The target is small ribosomal subunit protein bS6 from Clostridia.

Target sequence: MDRKYEMVYILNPTLSDEELAAVTERIKTNVENTSATIDNVDDWGRKRLAYEIDDQKEGNYTVMSFSADAEAPKEIERLMKITDGVMRFLIVRQPA

Starting nanobody binder, numbered sequentially along the chain: EVQLVESGGGLVQAGGSLRLSCVASGIIIERNIMAWYRQPPGNERDWVATIIDNSPMYADSVKGRFTVSRDNAKNTLYLQMNSLEPEDTATYYCWDNFNRIWGQGTLVTVSS

Folding the sequences together gives this model.
Amino acid sequence: MDRKYEMVYILNPTLSDEELAAVTERIKTNVENTSATIDNVDDWGRKRLAYEIDDQKEGNYTVMSFSADAEAPKEIERLMKITDGVMRFLIVRQPA
Amino acid sequence: EVQLVESGGGLVQAGGSLRLSCVASGIIIERNIMAWYRQPPGNERDWVATIIDNSPMYADSVKGRFTVSRDNAKNTLYLQMNSLEPEDTATYYCWDNFNRIWGQGTLVTVSS
Repeated sequence: MDRKYEMVYILNPTLSDEELAAVTERIKTNVENTSATIDNVDDWGRKRLAYEIDDQKEGNYTVMSFSADAEAPKEIERLMKITDGVMRFLIVRQPA
Repeated sequence: EVQLVESGGGLVQAGGSLRLSCVASGIIIERNIMAWYRQPPGNERDWVATIIDNSPMYADSVKGRFTVSRDNAKNTLYLQMNSLEPEDTATYYCWDNFNRIWGQGTLVTVSS
């Protein structure tokens, strides 16, 4: 039984366009490998941060919507924590 | 130290409105990822709304009824709740994503 989730993540703004694309594809692949289905990926672009993260005052924000069972978000969170270029992320579940 | 203090909860009749406040201390909330969650009686804590910079995201069940905002001068996050339903009854919590801290919660009870 699948649930709907939203994940926002912030990528290091010093990554080149090629590196951003590679990290984005790695995140997509990692999410899909948990049996999640990606419903949408929305690039919110570069935004200022309230606090410096990894010595950066800005970050590239992306919002991904995905559908998955209840166990997938835990694994996705683990994978996001070890993905180079990801400065911060948040996964929320859309309540039924 | 970082602290979040929610207020504004109370008893309200269905169809009514409330505005919740979350006053932050020890951090500056401007452009932070902040969220509201709620825990209905006997249930798990559910996501309600997130604000990223000035861009809000909402749970489907509250879209069009709830509005998240922040007042940077007061270092305060708000949740304006309109057209309240009994199903909105819960303890509402403020969440700071960067520091991974919760407030103590404020109880909202919606009677029919």

Each effect below reflects how a model rates a predicted interface, so structures and outcomes alike are computed, not measured.

## Variant 1

Problem: In the binder's CDR2, Asp53 forms a salt bridge with target Lys47, and Met57 lies against target Glu6, Trp44 and Val63. Should D53N with M57R be expected to boost binding?

Solution: Yes, a large boost is predicted, and this variant becomes the parent. Asn53 only grazes target Lys47 and Arg48, while Arg57 forms a salt bridge with Glu6. That new charge pair plausibly drives the gain, though neither change is tried alone.

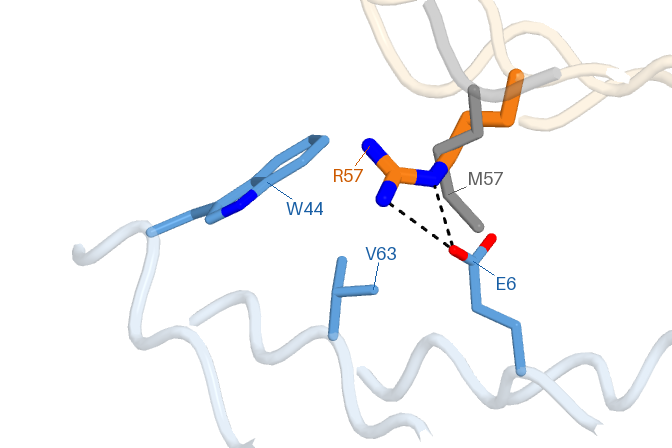
M57R beside target Glu6, Trp44 and Val63, with the old side chain gray, the new one orange and target residues blue. Here and below, any dashes link polar atoms that lie close in one sampled model; the discussion ignores those that don't recur across predictions.

## Variant 2

Problem: Binder Arg31 in CDR1 touches target Arg48, Leu49 and Ala50, hydrogen-bonding to the Leu49 backbone despite the like charge of Arg48. Arg100 in CDR3 has no steady contact. Do R31Y and R100E leave predicted binding unchanged?

Solution: No, it falls sharply, and the model cannot place the binder reliably. Losing the Arg31 hydrogen bond may outweigh any relief from repulsion, but the charge reversal at 100 could also matter.

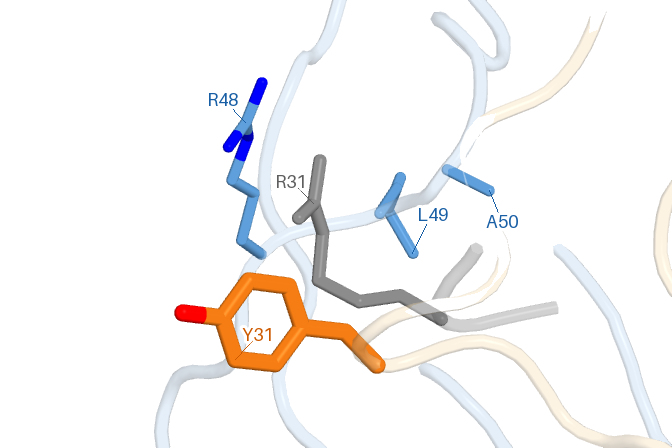
R31Y beside target Arg48, Leu49 and Ala50.

## Variant 3

Problem: Binder Asn53 skims target Lys47 and Arg48, while Phe98 in CDR3 nestles among target Ile10, Leu49, Tyr51, Ile53 and Arg88. Is the binder predicted to bind better with N53M and F98Y?

Solution: No, much worse, with no dependable binding geometry. A tyrosine hydroxyl may be costly to bury in this largely hydrophobic patch, although Met53 could share the blame.

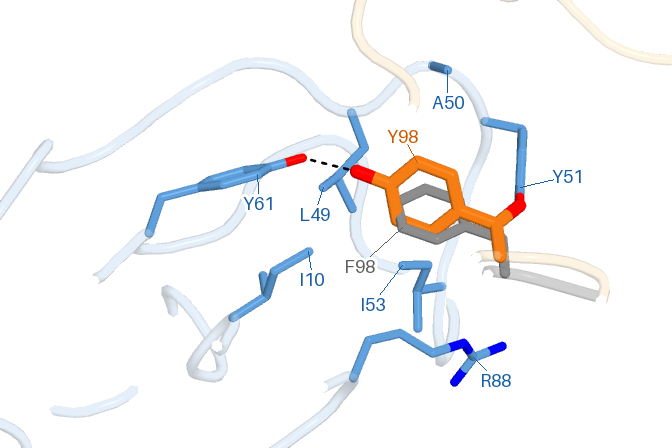
F98Y among target Ile10, Leu49, Tyr51, Ile53 and Arg88.

## Variant 4

Problem: Binder Asn32 in CDR1 brushes target Ala50 and Tyr51. For N32D, indicate the direction of any predicted change in binding.

Solution: Upward: predicted binding improves, and this becomes the parent. Asp32 only lightly touches target Ile10, Leu49, Tyr51 and Tyr61, but the binder shifts. Its Ile33 gains target Leu90, Trp47 gains Gln94, and Asn53 hydrogen-bonds to the Arg48 backbone, while Tyr58 loses its bond to Gln94 and Phe98 leaves Ile10. The benefit seems to come from this reseating.

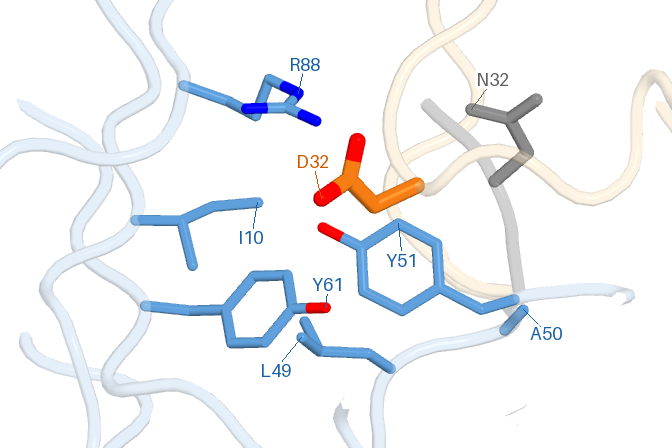
N32D near target Ile10, Leu49, Tyr51 and Tyr61.

## Variant 5

Problem: Binder Asp32 makes only light contacts, Ile33 rests on target Val8, Ile10, Phe89 and Leu90, and Asn53 touches target Tyr61 and bonds to the Arg48 backbone. Are D32L, I33F and N53L predicted to disrupt association?

Solution: Yes, severely, and the modelled placement is uncertain. Phenylalanine may be too bulky for the site of Ile33, and the helpful Asp32 is gone, but no single change can be blamed.

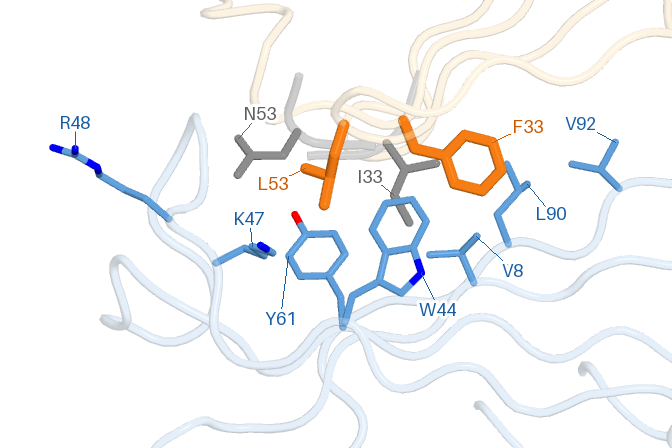
I33F and N53L near target Val8, Trp44, Lys47, Tyr61 and Leu90.

## Variant 6

Problem: Binder Ser55 in CDR2 sits against target Trp44. Predicted gain, loss or no change from S55M?

Solution: Loss. Met55 touches both Trp44 and Tyr61, but binder Ile52 loses target Trp44, Ile33 loses Ile10, and Trp47 loses Gln94. The longer side chain appears to displace useful packing, and new contacts elsewhere do not compensate.

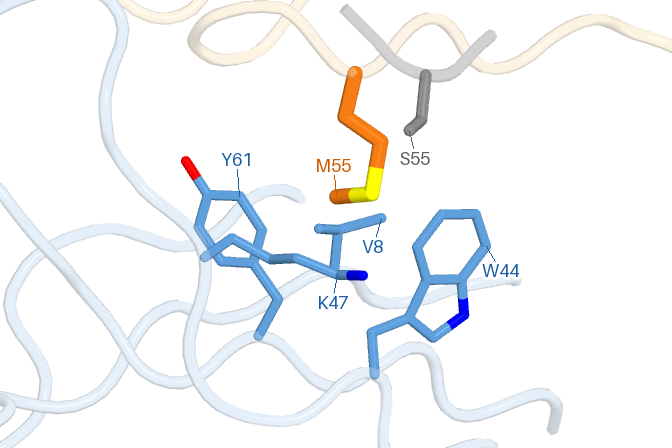
S55M beside target Trp44 and Tyr61.

## Variant 7

Problem: Binder Ile28 in CDR1 has no lasting contact with the target. Should I28D be expected to boost binding?

Solution: No, expect a decline. Asp28 just reaches target Ala50 and Tyr51, while binder Arg31 moves near the like-charged target Arg48. Binder Ile33 loses Leu90, and Asn53 loses its bond to Arg48. The effect is probably indirect, through rearrangement of CDR1.

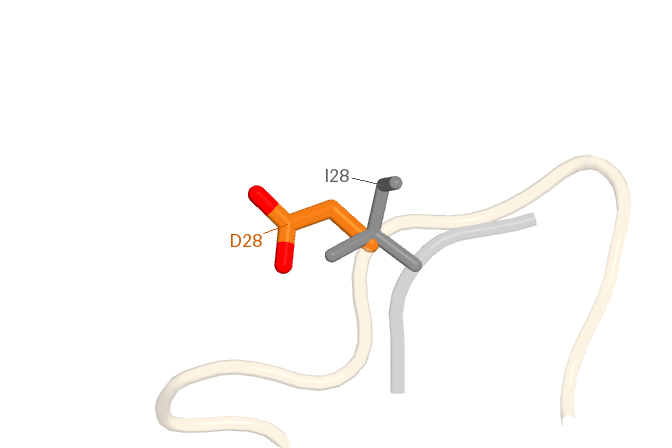
I28D, with the old binder laid onto the new pose and no target residue close enough to draw.

## Variant 8

Problem: The parent still has Ser55 against target Trp44. Does S55L leave predicted binding unchanged?

Solution: No, it drops steeply. Like methionine, Leu55 touches Trp44 and Tyr61, and again binder Ile52 loses Trp44 and Ile33 loses Ile10. Binder Asn53 trades target Tyr61 for Leu49 and Ala50. The repeated pattern suggests that position 55 has little room for bulk.

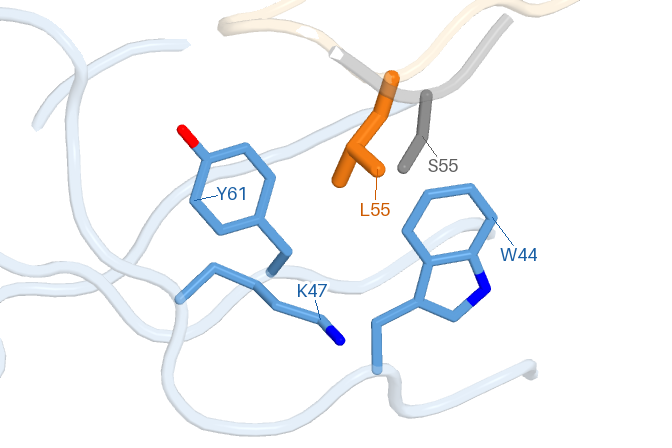
S55L beside target Trp44 and Tyr61.

## Variant 9

Problem: Binder Asn97 in CDR3 hydrogen-bonds to the backbone of target Phe89 and touches Leu90. Is the binder predicted to bind better with N97E?

Solution: No, far worse, and no reliable complex emerges. Glutamate is longer and lacks asparagine's side-chain hydrogen-bond donor, so it probably cannot keep the link to this strand.

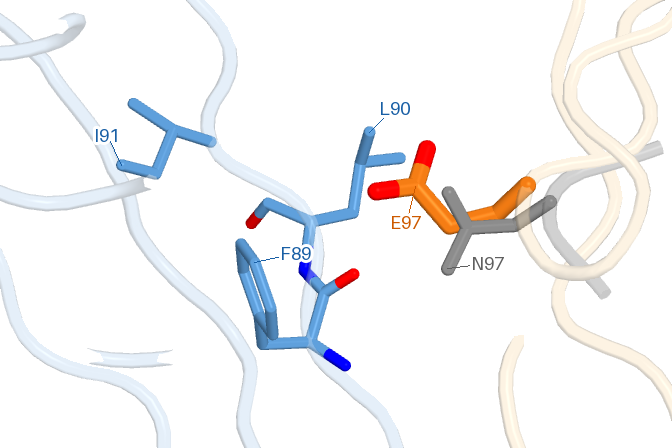
N97E, laid onto the parent's pose, beside target Phe89, Leu90 and Ile91.

## Variant 10

Problem: Binder Glu30 in CDR1 grazes target Tyr51 and Glu52, Ile33 covers target Val8, Ile10, Phe89 and Leu90, and Phe98 touches target Arg88. For E30K with I33V and F98H, indicate the direction of any predicted change in binding.

Solution: Downward: predicted binding deteriorates greatly. Lys30 lies against Tyr51, but Val33 keeps only Leu90 and His98 has no stable contact. Thinner hydrophobic packing is the likely cause, though the changes cannot be separated.

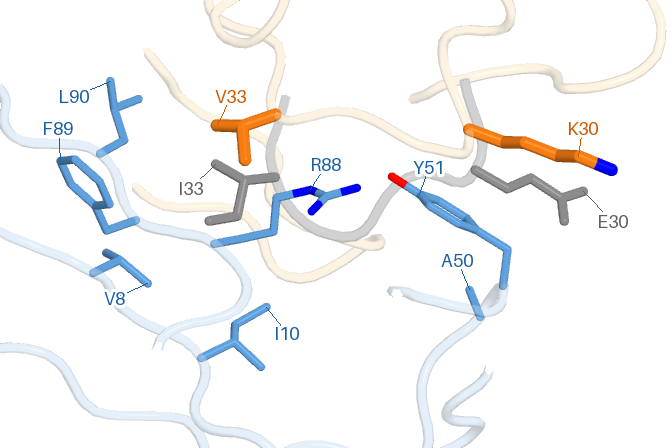
I33V and E30K near target Val8, Ile10, Tyr51 and Leu90.

## Variant 11

Problem: Binder Asn53 contacts target Arg48 and Tyr61, Arg57 pairs with target Glu6 and touches Trp44, and Tyr58 brushes target Gln94. Are N53S, R57E and Y58N predicted to disrupt association?

Solution: Yes, badly, leaving no trustworthy placement. Glu57 would turn attraction to Glu6 into repulsion, a plausible cause, although the other changes may contribute.

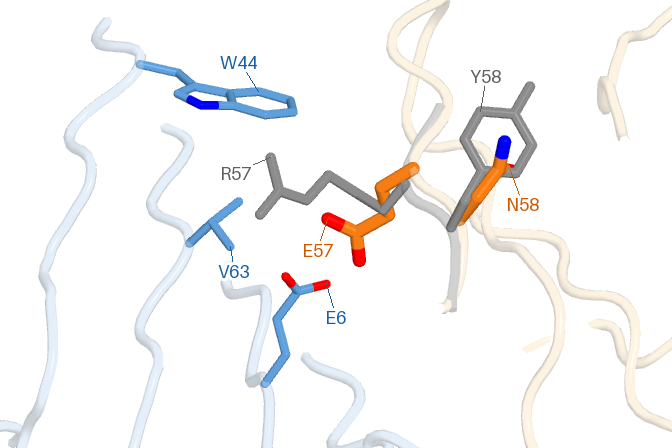
R57E and Y58N, laid onto the parent's pose, with target Glu6, Trp44 and Val63.

## Variant 12

Problem: Binder Ile33 fills the patch around target Val8, Ile10 and Leu90. Ser55 and Arg57 touch target Trp44, and Arg57 also pairs with Glu6. Predicted gain, loss or no change from I33N, S55A and R57N?

Solution: A large loss, with the binder's position unresolved. Asn33 would put a polar group on a hydrophobic surface, and Asn57 cannot form the salt bridge. Either could explain the result, and the effect of Ala55 is unknown.

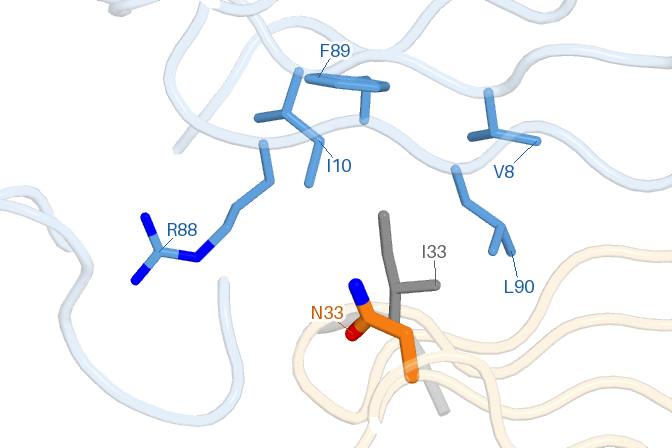
I33N near target Val8, Ile10, Phe89 and Leu90.

## Variant 13

Problem: Binder Ile28 has no steady partner, Asn53 bonds to the target Arg48 backbone and touches Tyr61, and Ala59 in CDR2 rests on target Pro95. Should I28K, N53L and A59S be expected to boost binding?

Solution: Yes, a boost is predicted, giving a new parent. Leu53 fits against target Trp44, Lys47 and Tyr61, Lys28 skims Tyr51, and Ser59 keeps Pro95. Binder Arg31 now bonds to the Arg48 backbone, and Phe98 regains Ile10. Leucine's packing may be the main benefit, but it is not isolated. Its success in this company suggests that the failure of variant 5 involved D32L or I33F.

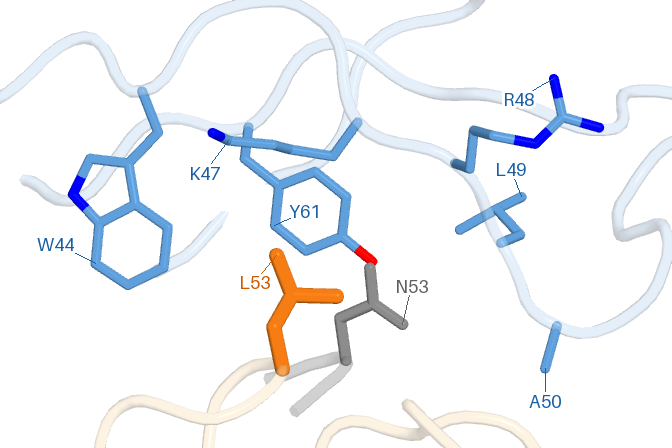
N53L among target Trp44, Lys47, Arg48 and Tyr61.

## Variant 14

Problem: Binder Thr50 in CDR2 lightly touches target Leu90 and Val92, and Leu53 lies against target Trp44, Lys47 and Tyr61. Do T50I and L53P leave predicted binding unchanged?

Solution: No, it goes far down, and the model finds no convincing arrangement. Proline may distort CDR2 while giving up leucine's reach, though crowding by Ile50 is also possible.

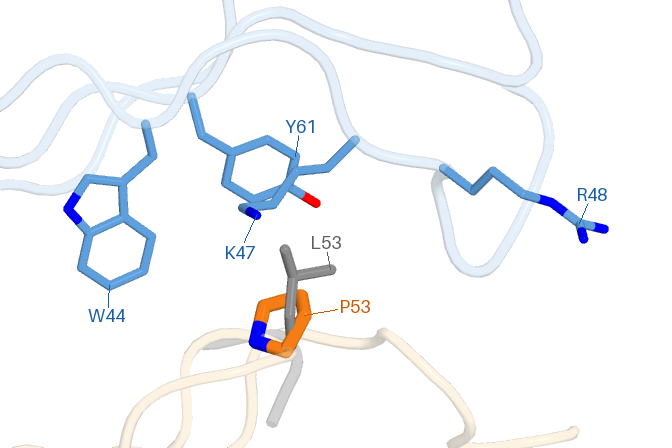
L53P near target Trp44, Lys47 and Tyr61.

## Variant 15

Problem: In the current parent, binder Asp32 touches and hydrogen-bonds to target Tyr51. Is the binder predicted to bind better with D32S?

Solution: No, worse. Ser32 holds no steady contact, and neighbouring Ile33 loses target Ile10. Serine is probably too short to keep the bond to Tyr51. Since aspartate also outperforms asparagine, its charge may matter as well as its length.

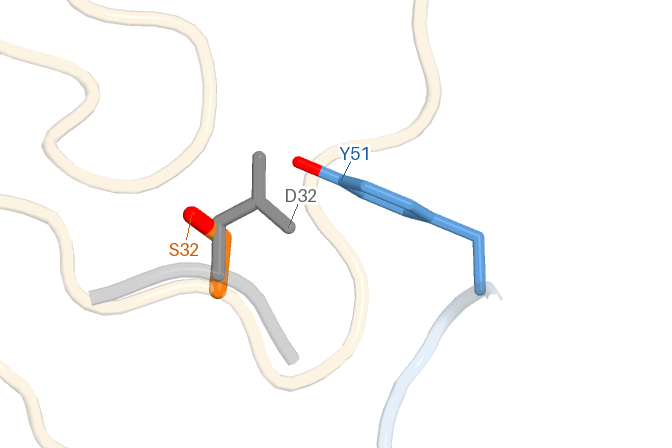
D32S beside target Tyr51.

## Variant 16

Problem: Binder Ser59 rests on target Pro95. For S59D, indicate the direction of any predicted change in binding.

Solution: Downward, by a wide margin. Asp59 makes no lasting contact. In the binder's framework, Asp46 loses target Pro95, while Asp60 gains it but loses its backbone hydrogen bond to Gln94. Another negative charge next to Asp60 may unsettle this edge of the interface.

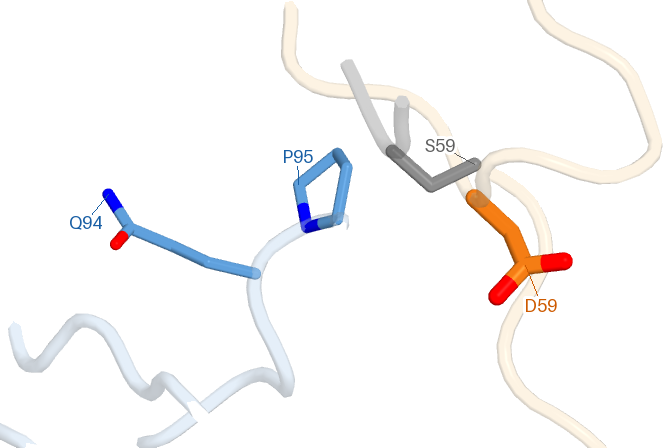
S59D beside target Gln94 and Pro95.

## What the predictions favor

The best design is variant 13, which carries I28K, N32D, N53L, M57R and A59S. It is predicted to bind far better than the start, with a confidently modelled interface.

Final sequence: EVQLVESGGGLVQAGGSLRLSCVASGIKIERDIMAWYRQPPGNERDWVATIILNSPRYSDSVKGRFTVSRDNAKNTLYLQMNSLEPEDTATYYCWDNFNRIWGQGTLVTVSS

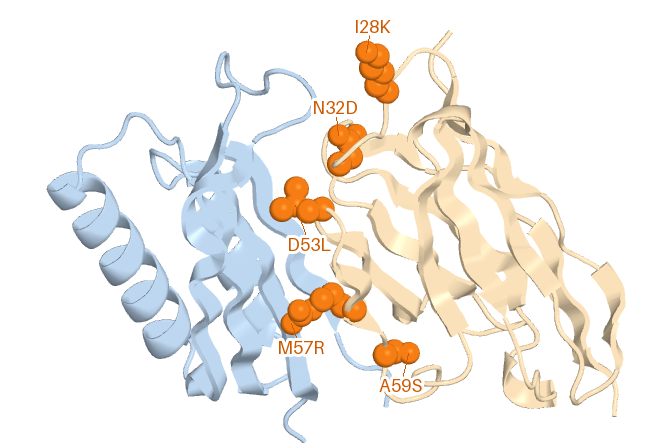
The final complex, with the target pale blue, the binder pale orange and side chains that differ from the start as orange spheres.

The predictions favor hydrophobic side chains over the target's strands and adjoining loop. Binder Ile33 covers target Val8, Ile10 and Leu90, and Phe98 meets Ile10, Leu49, Ile53 and Arg88. Binder Ile52 and Leu53 lie against target Trp44 and Tyr61, and framework Trp47 touches Val92. The evidence for particular side chains here comes from contacts and combined changes.

Around this core, they favor well-matched polar partners: binder Arg57 for target Glu6, Asp32 for Tyr51, Asn97 for the Phe89 backbone and Arg31 for the Arg48 backbone. Framework Asp46 and Asp60 add links to target Arg93 and Gln94. Small, uncharged residues suit binder positions 55 and 59.

The clearest things to avoid, each tried alone, are methionine or leucine at binder position 55, serine at 32, aspartate at 28 or 59, and glutamate at 97. Replacing Arg31, Ile33, Arg57 or Phe98, or putting proline at 53, also accompanies large predicted losses, but only alongside other changes.